# Swapping residues in an antibody Fv against a Bacillaceae XRE-family regulator

The target is a Bacillaceae transcriptional regulator containing an XRE-family HTH domain.

Target sequence (residues written without a prefix): MNNLGERIKRIRLSKDISTEQLAILAGVNQSTISRIESNVRSTTIETLFKICEALEVTIVDLFEDNKNLPPDLLNLIITAKKLSPQQRKKITEMIESFIN

Starting Fv (heavy chain H:, light chain L:, each numbered sequentially): VH: QVQLKESGPGLVAPSQSLSITCTVSGFSLTSESVHWVRQPPGKGLEWLGMMRGNGLTFYNSALKSRLSISKDNSKSQVFLKMNSLQTDDTAMYYCASLVILESGRKEYWGQGTSVTVSS VL: DIVMTQSPSSLAMSVGQKVTMNCKSSQSLLDKDDGINFLAWYQQKPGQSPKLLIYFASTRESGVPDRFIGSGSGTDFTLTISSVEAEDLADYFCQQKFPSVRTFGGGTKVEIK

Structure prediction before any mutation:
Amino acid sequence: MNNLGERIKRIRLSKDISTEQLAILAGVNQSTISRIESNVRSTTIETLFKICEALEVTIVDLFEDNKNLPPDLLNLIITAKKLSPQQRKKITEMIESFIN
Amino acid sequence: QVQLKESGPGLVAPSQSLSITCTVSGFSLTSESVHWVRQPPGKGLEWLGMMRGNGLTFYNSALKSRLSISKDNSKSQVFLKMNSLQTDDTAMYYCASLVILESGRKEYWGQGTSVTVSS
Amino acid sequence: DIVMTQSPSSLAMSVGQKVTMNCKSSQSLLDKDDGINFLAWYQQKPGQSPKLLIYFASTRESGVPDRFIGSGSGTDFTLTISSVEAEDLADYFCQQKFPSVRTFGGGTKVEIK
């Protein structure tokens, strides 16, 4: 999980997409892309979803070569997609407290 | 194995519409972009547009009003339509895609299809 | 849109000579955030489809011989063939891939004497 920003950058470059292009496709500021690629903790699950759509990958593809993502972690992510933005914000805060 | 193949009408009268099909194999149109490029006889390459896996399209600004790109993911086909043809639209038409494989990324081009706009 | 200008329009060289051709863009192709130039070089041999030679200004595509050398940054780019071979008879095009609309240069025709 600690190299998610580098994973985003690798996928972006593999598709010949500049940071400006990714920002346009994801509907975010270019500075937002730069911050996420250097420090993923600066973003929300909603923004990560927009990036996934823009790169045409799934959220699972963003994880490093942990070829066996724990099924319960994957289920948490899938379930979070069903939540409201406010509910997802609370889940993000809980996850951040876990990492820190 | 990745392949792209263009097929088109060959000869088209002025003021008519052009329709060209790019049939792909070895990758999914839902995950990779397809680009259209043309080349008039004896001249350089001109990028026409692209379609992303999610269906979003981008077009050459000078030709945008006459171009439309669409696709059928289930048939692995991407379509280029160009309206109001003139003789200077005579060209070789190519489709191309940057494809991400386990062995790495590689750009693939079709062999092209010749279109002549003439009475 | 970004205008790509190539020079010279044509040249003729003997086998073993160094070939240099230039590509200029009307705007910088450098992504300031990652230091990568979104510039590609293509080779088109007579009767064939274009083939990608170089991407990111200086990275060779798989299978491209070491004699093909891309360099430059920002608005000024160069393709060099360090020792040209008979099989290098082709048209060469630069292309900008920045941002969504792509444009090709006018091309450089390389002939072998």
């Amino acid at each position: 999980m600690n190299n998610l920003g580098e994973r985003i950058k690798r996928i972006r470059l593999s598709k010949d997409i500049s940071t400006e292009q990714l920002a346009i496709l994801a509907g975010v500021n270019q500075s937002t892309i730069s911050r996420i690629e250097s420090n993923v903790r600066s973003t929300t699950i909603e923004t990560l979803f927009k990036i996934c759509e823009a790169l045409e990958v799934t959220i699972v593809d963003l994880f490093e070569d942990n070829k066996n993502l724990p099924p319960d972690l994957l289920n948490l992510i899938i379930t979070a997609k069903k939540l409201s933005p406010q509910q997802r914000k609370k889940i993000t805060e809980m996850i951040e407290s876990f990492i820190n | 194995q990745v392949q792209l193949k263009e097929s088109g009408p060959g000869l088209v009268a002025p003021s008519q519409s052009l329709s060209i099909t790019c049939t792909v194999s070895g990758f999914s149109l839902t995950s990779e972009s397809v680009h259209w490029v043309r080349q008039p006889p004896g001249k350089g390459l001109e990028w026409l547009g692209m379609m992303r896996g999610n269906g979003l399209t981008f077009y050459n600004s000078a030709l945008k009003s006459r171009l439309s790109i669409s696709k059928d993911n289930s048939k692995s086909q991407v379509f280029l339509k160009m309206n109001s043809l003139q003789t200077d639209d005579t060209a070789m038409y190519y489709c191309a895609s940057l494809v991400i494989l386990e062995s790495g990324r590689k750009e693939y081009w079709g062999q092209g299809t010749s279109v002549t706009v003439s009475s | 849109d970004i205008v790509m200008t190539q020079s010279p329009s044509s040249l003729a060289m003997s086998v073993g000579q160094k070939v240099t051709m230039n590509c200029k863009s009307s705007q910088s192709l450098l992504d300031k955030d990652d230091g990568i130039n979104f510039l590609a070089w293509y080779q088109q041999k007579p009767g064939q489809s274009p083939k990608l030679l170089i991407y990111f200004a200086s990275t060779r595509e798989s299978g491209v011989p070491d004699r093909f050398i891309g360099s430059g940054s920002g608005t000024d780019f160069t393709l060099t063939i360090s020792s040209v071979e008979a099989e290098d008879l082709a048209d060469y095009f630069c292309q900008q891939k920045f941002p969504s609309v792509r444009t090709f240069g006018g091309g450089t025709k390389v002939e072998i004497k």

All structures and effects on binding here are a prediction model's presumably reasonable guesses, not measurements.

## Step 1: H:N54->H + L:T59->N + L:S100->T

What do swaps in CDR-H2, CDR-L2 and CDR-L3 do together?

Prediction: The variant is superior to the starting design by the score and becomes the incumbent, the best design so far. H:H54 keeps the asparagine's packing and backbone hydrogen bond with E56 and adds a hydrogen bond to E53. L:T100 rests against Q21, which serine only grazes, while L:59 has no lasting target contact either way. Either new contact could help, but no swap is tested alone.

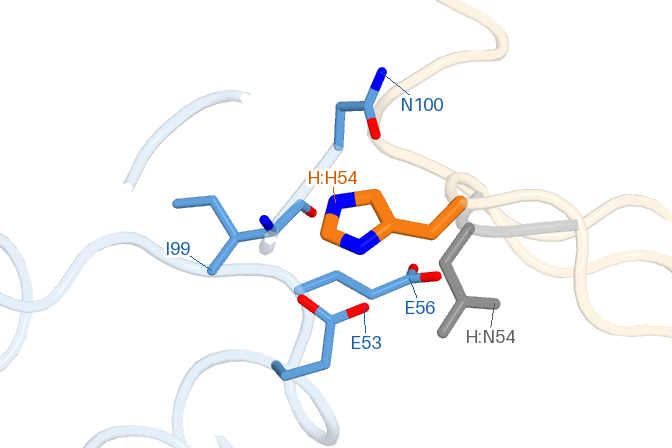
H:N54->H beside E53 and E56, with the old side chain gray, the new one orange and target residues blue. Dashes in these pictures mark polar contacts in a single prediction; the text counts only contacts that most of the models share.

## Step 2: H:R105->I

How does a branched hydrocarbon fare at this CDR-H3 position?

Prediction: By the score, it is inferior to the incumbent. Arginine forms a salt bridge with D16 and a hydrogen bond to the L13 backbone. Isoleucine can make neither and leans on S14 instead. That packing, and extra contacts between H:H54 and E53, apparently cannot make up for the loss.

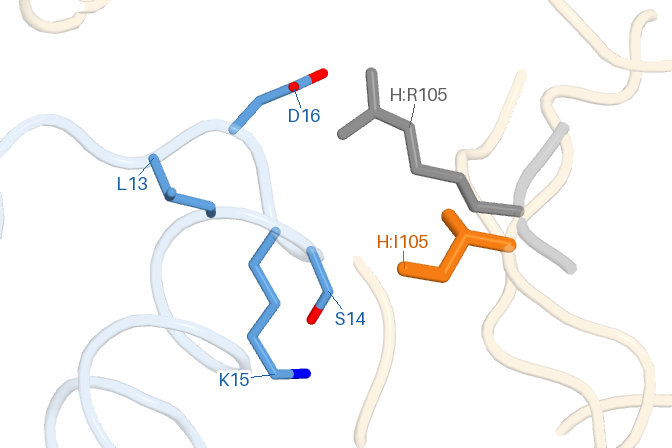
H:R105->I with L13, S14, K15 and D16.

## Step 3: H:R52->Y

What happens when tyrosine replaces the arginine in CDR-H2?

Prediction: The tyrosine variant is inferior by the score. H:R52 lies against E56, pairs with its charge and donates a hydrogen bond to the A54 backbone. Tyrosine trades these for a hydrogen bond to Q21 and packing on L25. The acidic E56 probably prefers a positive partner.

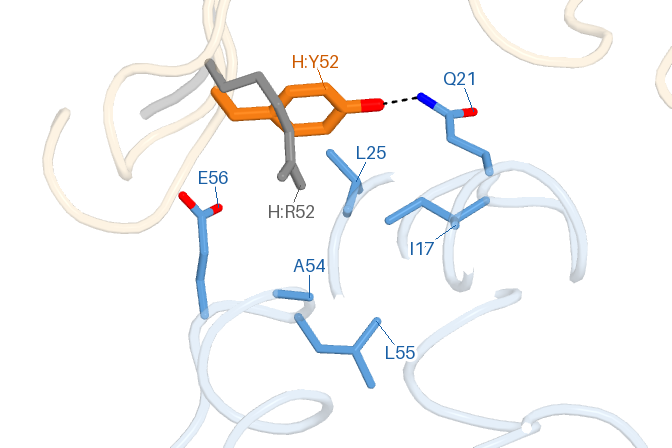
H:R52->Y among Q21, L25, A54 and E56.

## Step 4: H:R105->K

Is one positive side chain as good as another here?

Prediction: Lysine is inferior to arginine by the score. It preserves both the D16 salt bridge and the hydrogen bond to the L13 backbone, and adds contact with S14, so the contacts do not explain the result. Arginine's flat guanidinium group may bridge the two partners with better geometry.

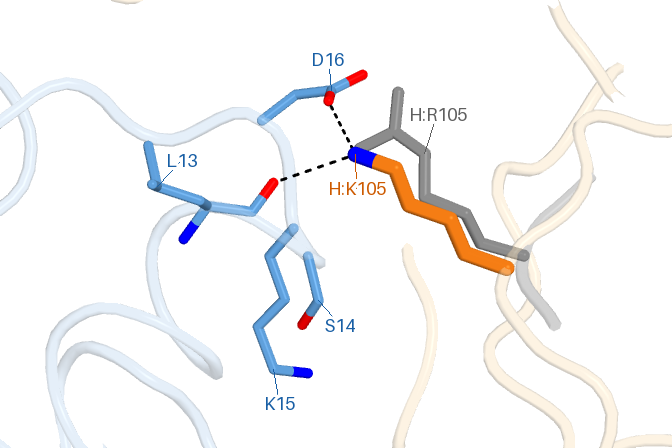
H:R105->K near L13, S14 and D16.

## Step 5: H:R52->M + L:F56->D + L:T100->S

What follows from changing CDR-H2 and CDR-L2 while restoring serine in CDR-L3?

Prediction: This combination is far inferior by the score, and the model cannot place it reliably on the target. Methionine lacks the charge that pairs with E56, aspartate replaces a ring lying on the hydrophobic L13, and serine lacks the methyl group of the threonine touching Q21. Each is a plausible cost, but their shares are unknown.

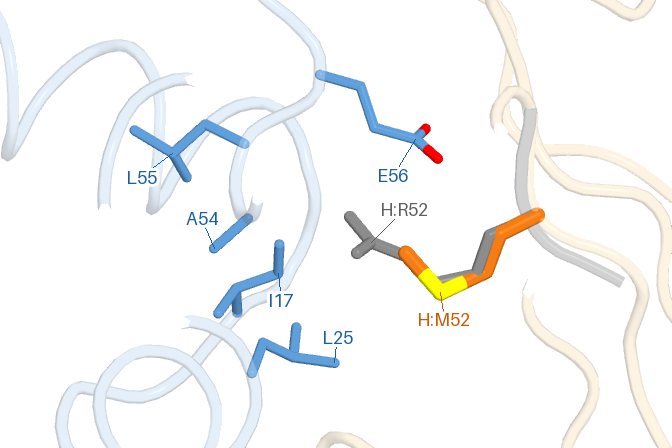
H:R52->M laid onto the incumbent's pose, with L25, A54 and E56.

## Step 6: H:R105->L

How does leucine do opposite D16?

Prediction: The score puts it far below the incumbent. Like isoleucine, it touches S14 and gives up the salt bridge and the hydrogen bond to the L13 backbone. H:L98 also loses its packing against D16, which may explain why leucine fares worse than isoleucine.

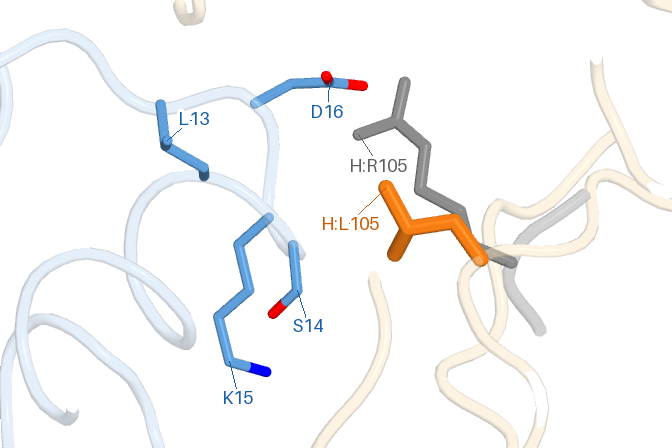
H:R105->L alongside L13, S14 and D16.

## Step 7: L:F38->Q

What does a flexible amide do in place of this CDR-L1 ring?

Prediction: Glutamine is far inferior by the score. Phenylalanine covers D16, I17 and S18 in a target loop, whereas glutamine reaches only S18. The salt bridge between L:D31 and R12 also disappears. A broad aromatic face seems to suit this stretch of loop.

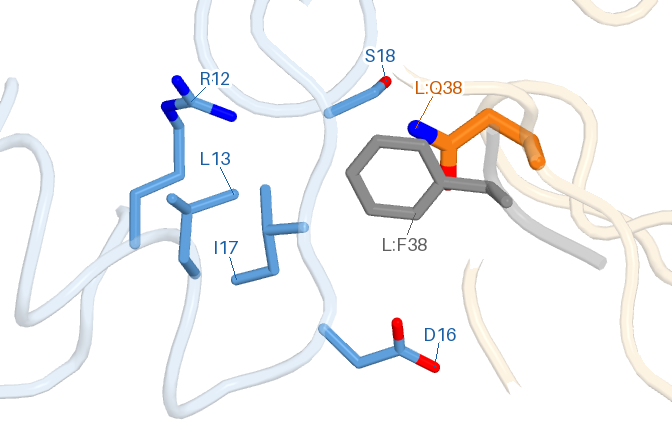
L:F38->Q with R12, D16, I17 and S18.

## Step 8: L:D31->G + L:F38->L + L:F98->M

How do two swaps in CDR-L1 combine with one in CDR-L3?

Prediction: By the score, the trio is far inferior, and no dependable binding arrangement emerges. In the incumbent, L:D31 pairs with R12 and hydrogen-bonds to the side chain and backbone of T19, while both phenylalanines touch S18. Removing the carboxylate and both rings may strip too much from one patch, though no single swap can be blamed.

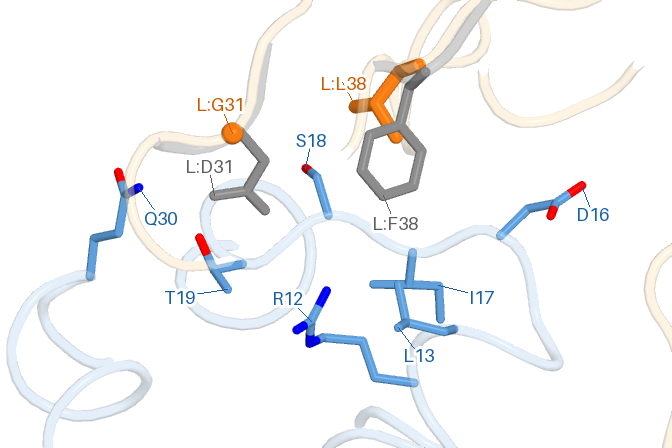
L:F38->L and L:D31->G laid onto the incumbent's pose, near R12, I17, S18 and T19.

## Step 9: H:G53->V + L:D34->Y + L:R102->N

What comes of these changes to CDR-H2, CDR-L1 and CDR-L3?

Prediction: The result is far inferior by the score, with its placement too uncertain to read new contacts. Beforehand, H:G53 makes a backbone hydrogen bond to E56, L:D34 forms a salt bridge with R12, and L:R102 only brushes D16. Losing the salt bridge is a possible cause, but this step cannot separate the three.

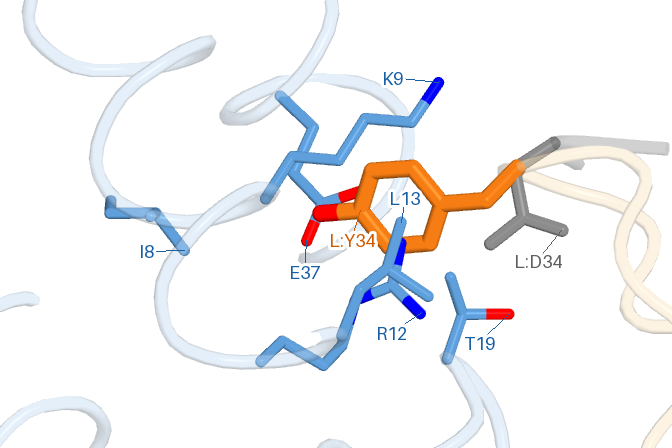
L:D34->Y laid onto the incumbent's pose, near K9, R12 and L13.

## Step 10: H:G53->V

What does the valine do on its own?

Prediction: It is inferior by the score, though less so than the combination in step 9. The backbone hydrogen bond to E56 survives and valine adds packing there, so the contacts offer no clear reason. Glycine may allow a loop shape that a branched residue strains.

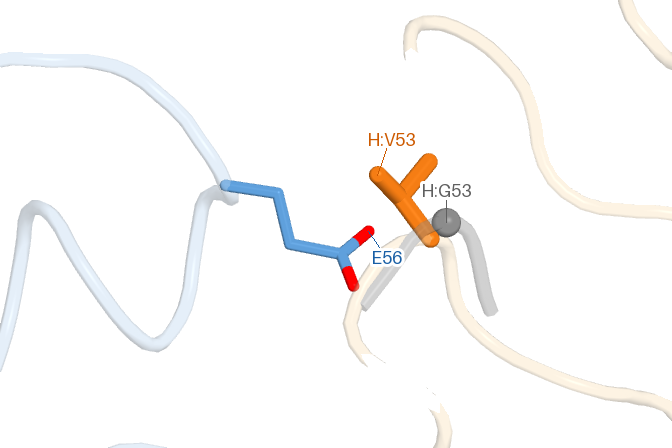
H:G53->V next to E56.

## Step 11: L:F56->Y

What difference does a hydroxyl make on this CDR-L2 ring?

Prediction: The incumbent remains superior by the score. Tyrosine gains hydrogen bonds to D16 and the L13 backbone but loses phenylalanine's packing against L13. The nonpolar contact appears to be worth more, perhaps because polar groups must shed water before they can pair.

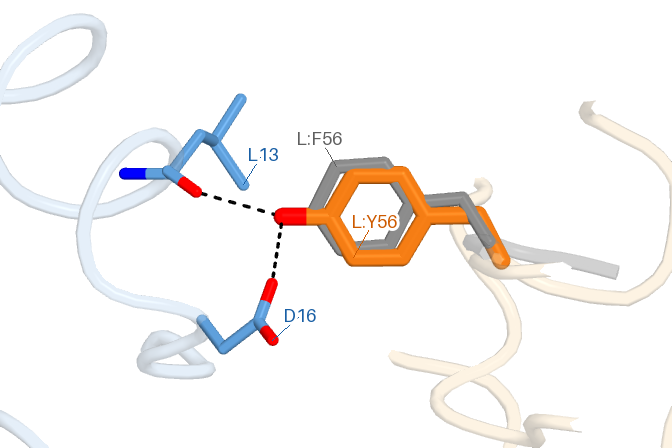
L:F56->Y beside L13 and D16.

## Step 12: L:D34->W

How does a large aromatic residue fare opposite R12?

Prediction: Tryptophan is far inferior by the score, and the model settles on no trustworthy complex. The swap removes the charge that pairs with R12 and adds considerable bulk, and either could be responsible. Together with the tyrosine in step 9, this suggests that a small acid suits the position.

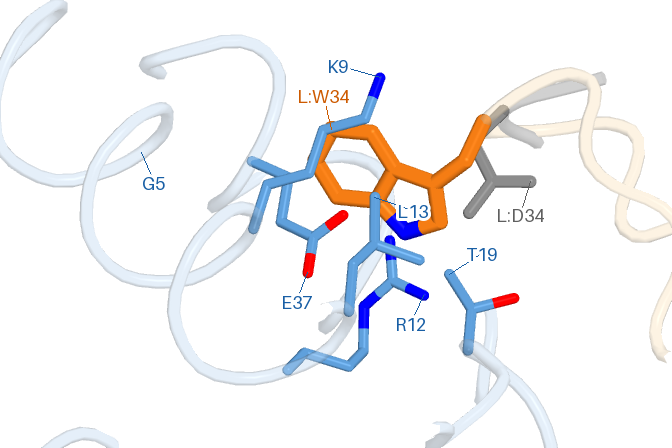
L:D34->W laid onto the incumbent's pose, near K9, R12 and L13.

## Step 13: L:P99->S

What happens when serine replaces the proline in CDR-L3?

Prediction: Serine is superior by the score, and this variant becomes the incumbent. Both residues only skim Q21, so direct contact explains little. The neighboring L:F98 now reaches E20, suggesting that removing proline's backbone constraint lets the loop settle more favorably.

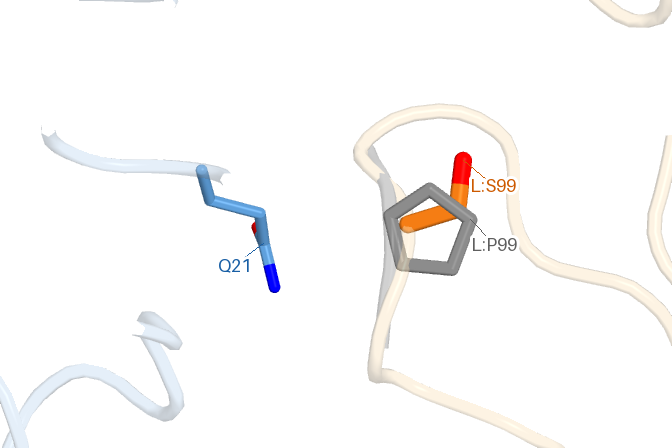
L:P99->S near Q21.

## Step 14: L:D33->F + L:F38->Y + L:F98->L

What is the effect of changing the aromatic pattern across CDR-L1 and CDR-L3?

Prediction: By the score, this design is superior, and all three swaps carry forward. L:F33 exchanges aspartate's hydrogen bonds to T19, Q30 and S34 for packing across those residues and S31. L:Y38 keeps a ring on I17 and S18, loses packing on D16, and adds hydrogen bonds to R12 and the I17 backbone.

L:L98 retains backbone hydrogen bonds to S18 and Q21 but gives up packing on S18 and E20. Elsewhere, L:D31 loses its salt bridge with R12. The new contacts presumably outweigh the losses, but the credit belongs to the set.

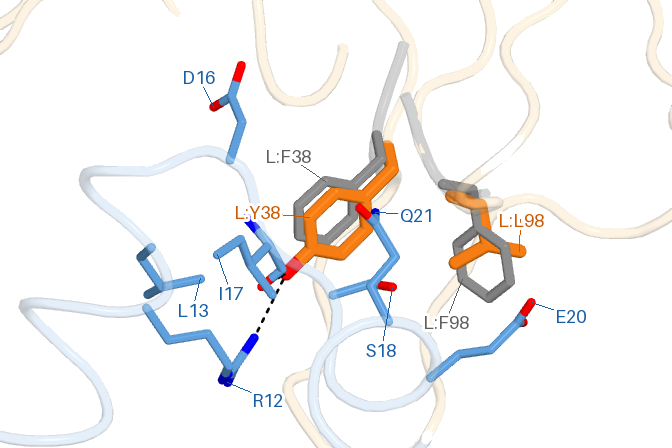
L:F38->Y and L:F98->L with R12, I17, S18, E20 and Q21.

## Step 15: H:F58->L

Does the size of this hydrophobic CDR-H2 residue matter?

Prediction: The two designs are about level by the score, so the incumbent stays. Phenylalanine touches L25, while leucine makes no persistent contact with the target. That contact therefore seems to contribute little.

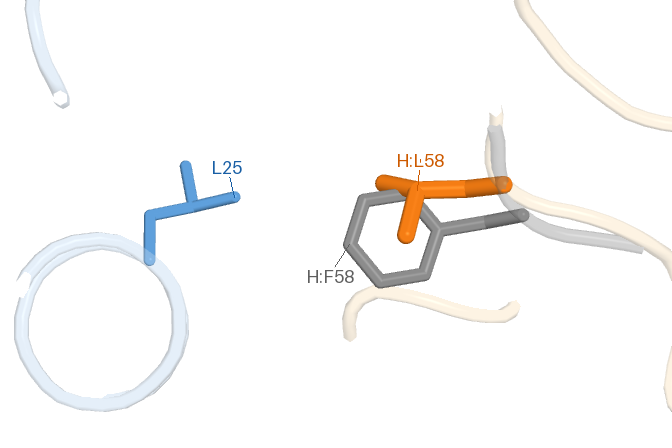
H:F58->L beside L25.

## Step 16: H:R52->M + H:R105->K + L:F33->L

How does the design respond to replacing two arginines and a CDR-L1 ring?

Prediction: This variant is far inferior by the score. H:M52 still packs against L25 and E56 but loses the salt bridge and the hydrogen bond to the A54 backbone. H:K105 keeps arginine's polar contacts, although it is unfavorable alone in step 4. L:L33 covers T19, Q30 and S34 but misses S31. Several costs probably add up.

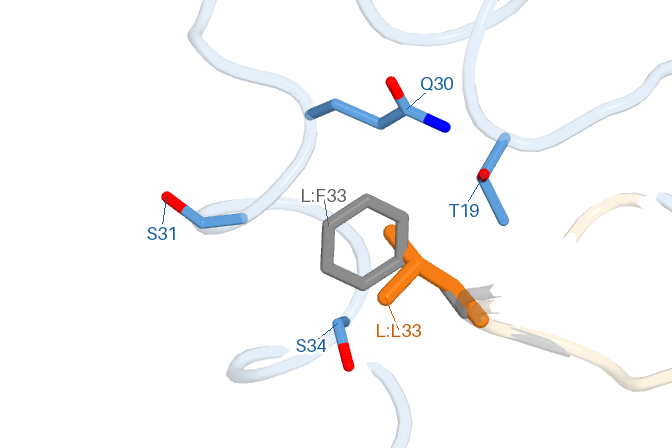
L:F33->L with T19, Q30, S31 and S34.

## The best design

The incumbent from step 14 is the best overall, far superior to the start by the score and with a confidently modelled interface. It carries H:N54->H + L:D33->F + L:F38->Y + L:T59->N + L:F98->L + L:P99->S + L:S100->T.

Final sequence: VH: QVQLKESGPGLVAPSQSLSITCTVSGFSLTSESVHWVRQPPGKGLEWLGMMRGHGLTFYNSALKSRLSISKDNSKSQVFLKMNSLQTDDTAMYYCASLVILESGRKEYWGQGTSVTVSS VL: DIVMTQSPSSLAMSVGQKVTMNCKSSQSLLDKFDGINYLAWYQQKPGQSPKLLIYFASNRESGVPDRFIGSGSGTDFTLTISSVEAEDLADYFCQQKLSTVRTFGGGTKVEIK

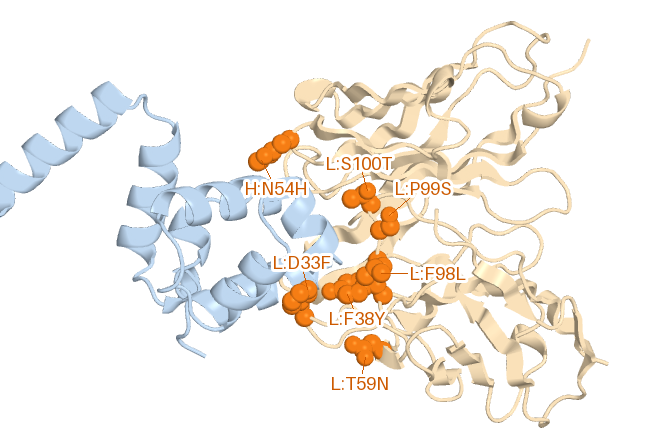
The whole final complex, with the target pale blue, the binder pale orange and side chains that differ from the start as orange spheres.

## What this target wants from a binder

The predictions favor three charge pairs: H:R52 with E56, H:R105 with D16, and L:D34 with R12. Both arginines also hydrogen-bond to the target backbone, and even lysine falls short at H:105. L:K97 gives D16 another positive partner, though it is never varied.

Around these, the predictions favor aromatic rings matched to their surroundings. L:F56 supplies a nonpolar face for L13, while L:Y38 covers I17 and S18 and offers a hydroxyl for hydrogen bonding. L:F33 spreads over T19, Q30, S31 and S34, and L:D31 hydrogen-bonds to T19. Support for L:Y38, L:F33 and L:D31 comes only from grouped swaps, as it does for H:H54 at E56 and L:T100 at Q21. Glycine is favored over valine at H:53 and serine over proline at L:99, probably for reasons of loop shape, while H:58 tolerates leucine.

The predictions argue against neutral replacements for the two arginines, bulky aromatics at L:34, losing the ring at L:38 and adding a hydroxyl at L:56. On this target, an extra contact does not by itself mean stronger predicted binding.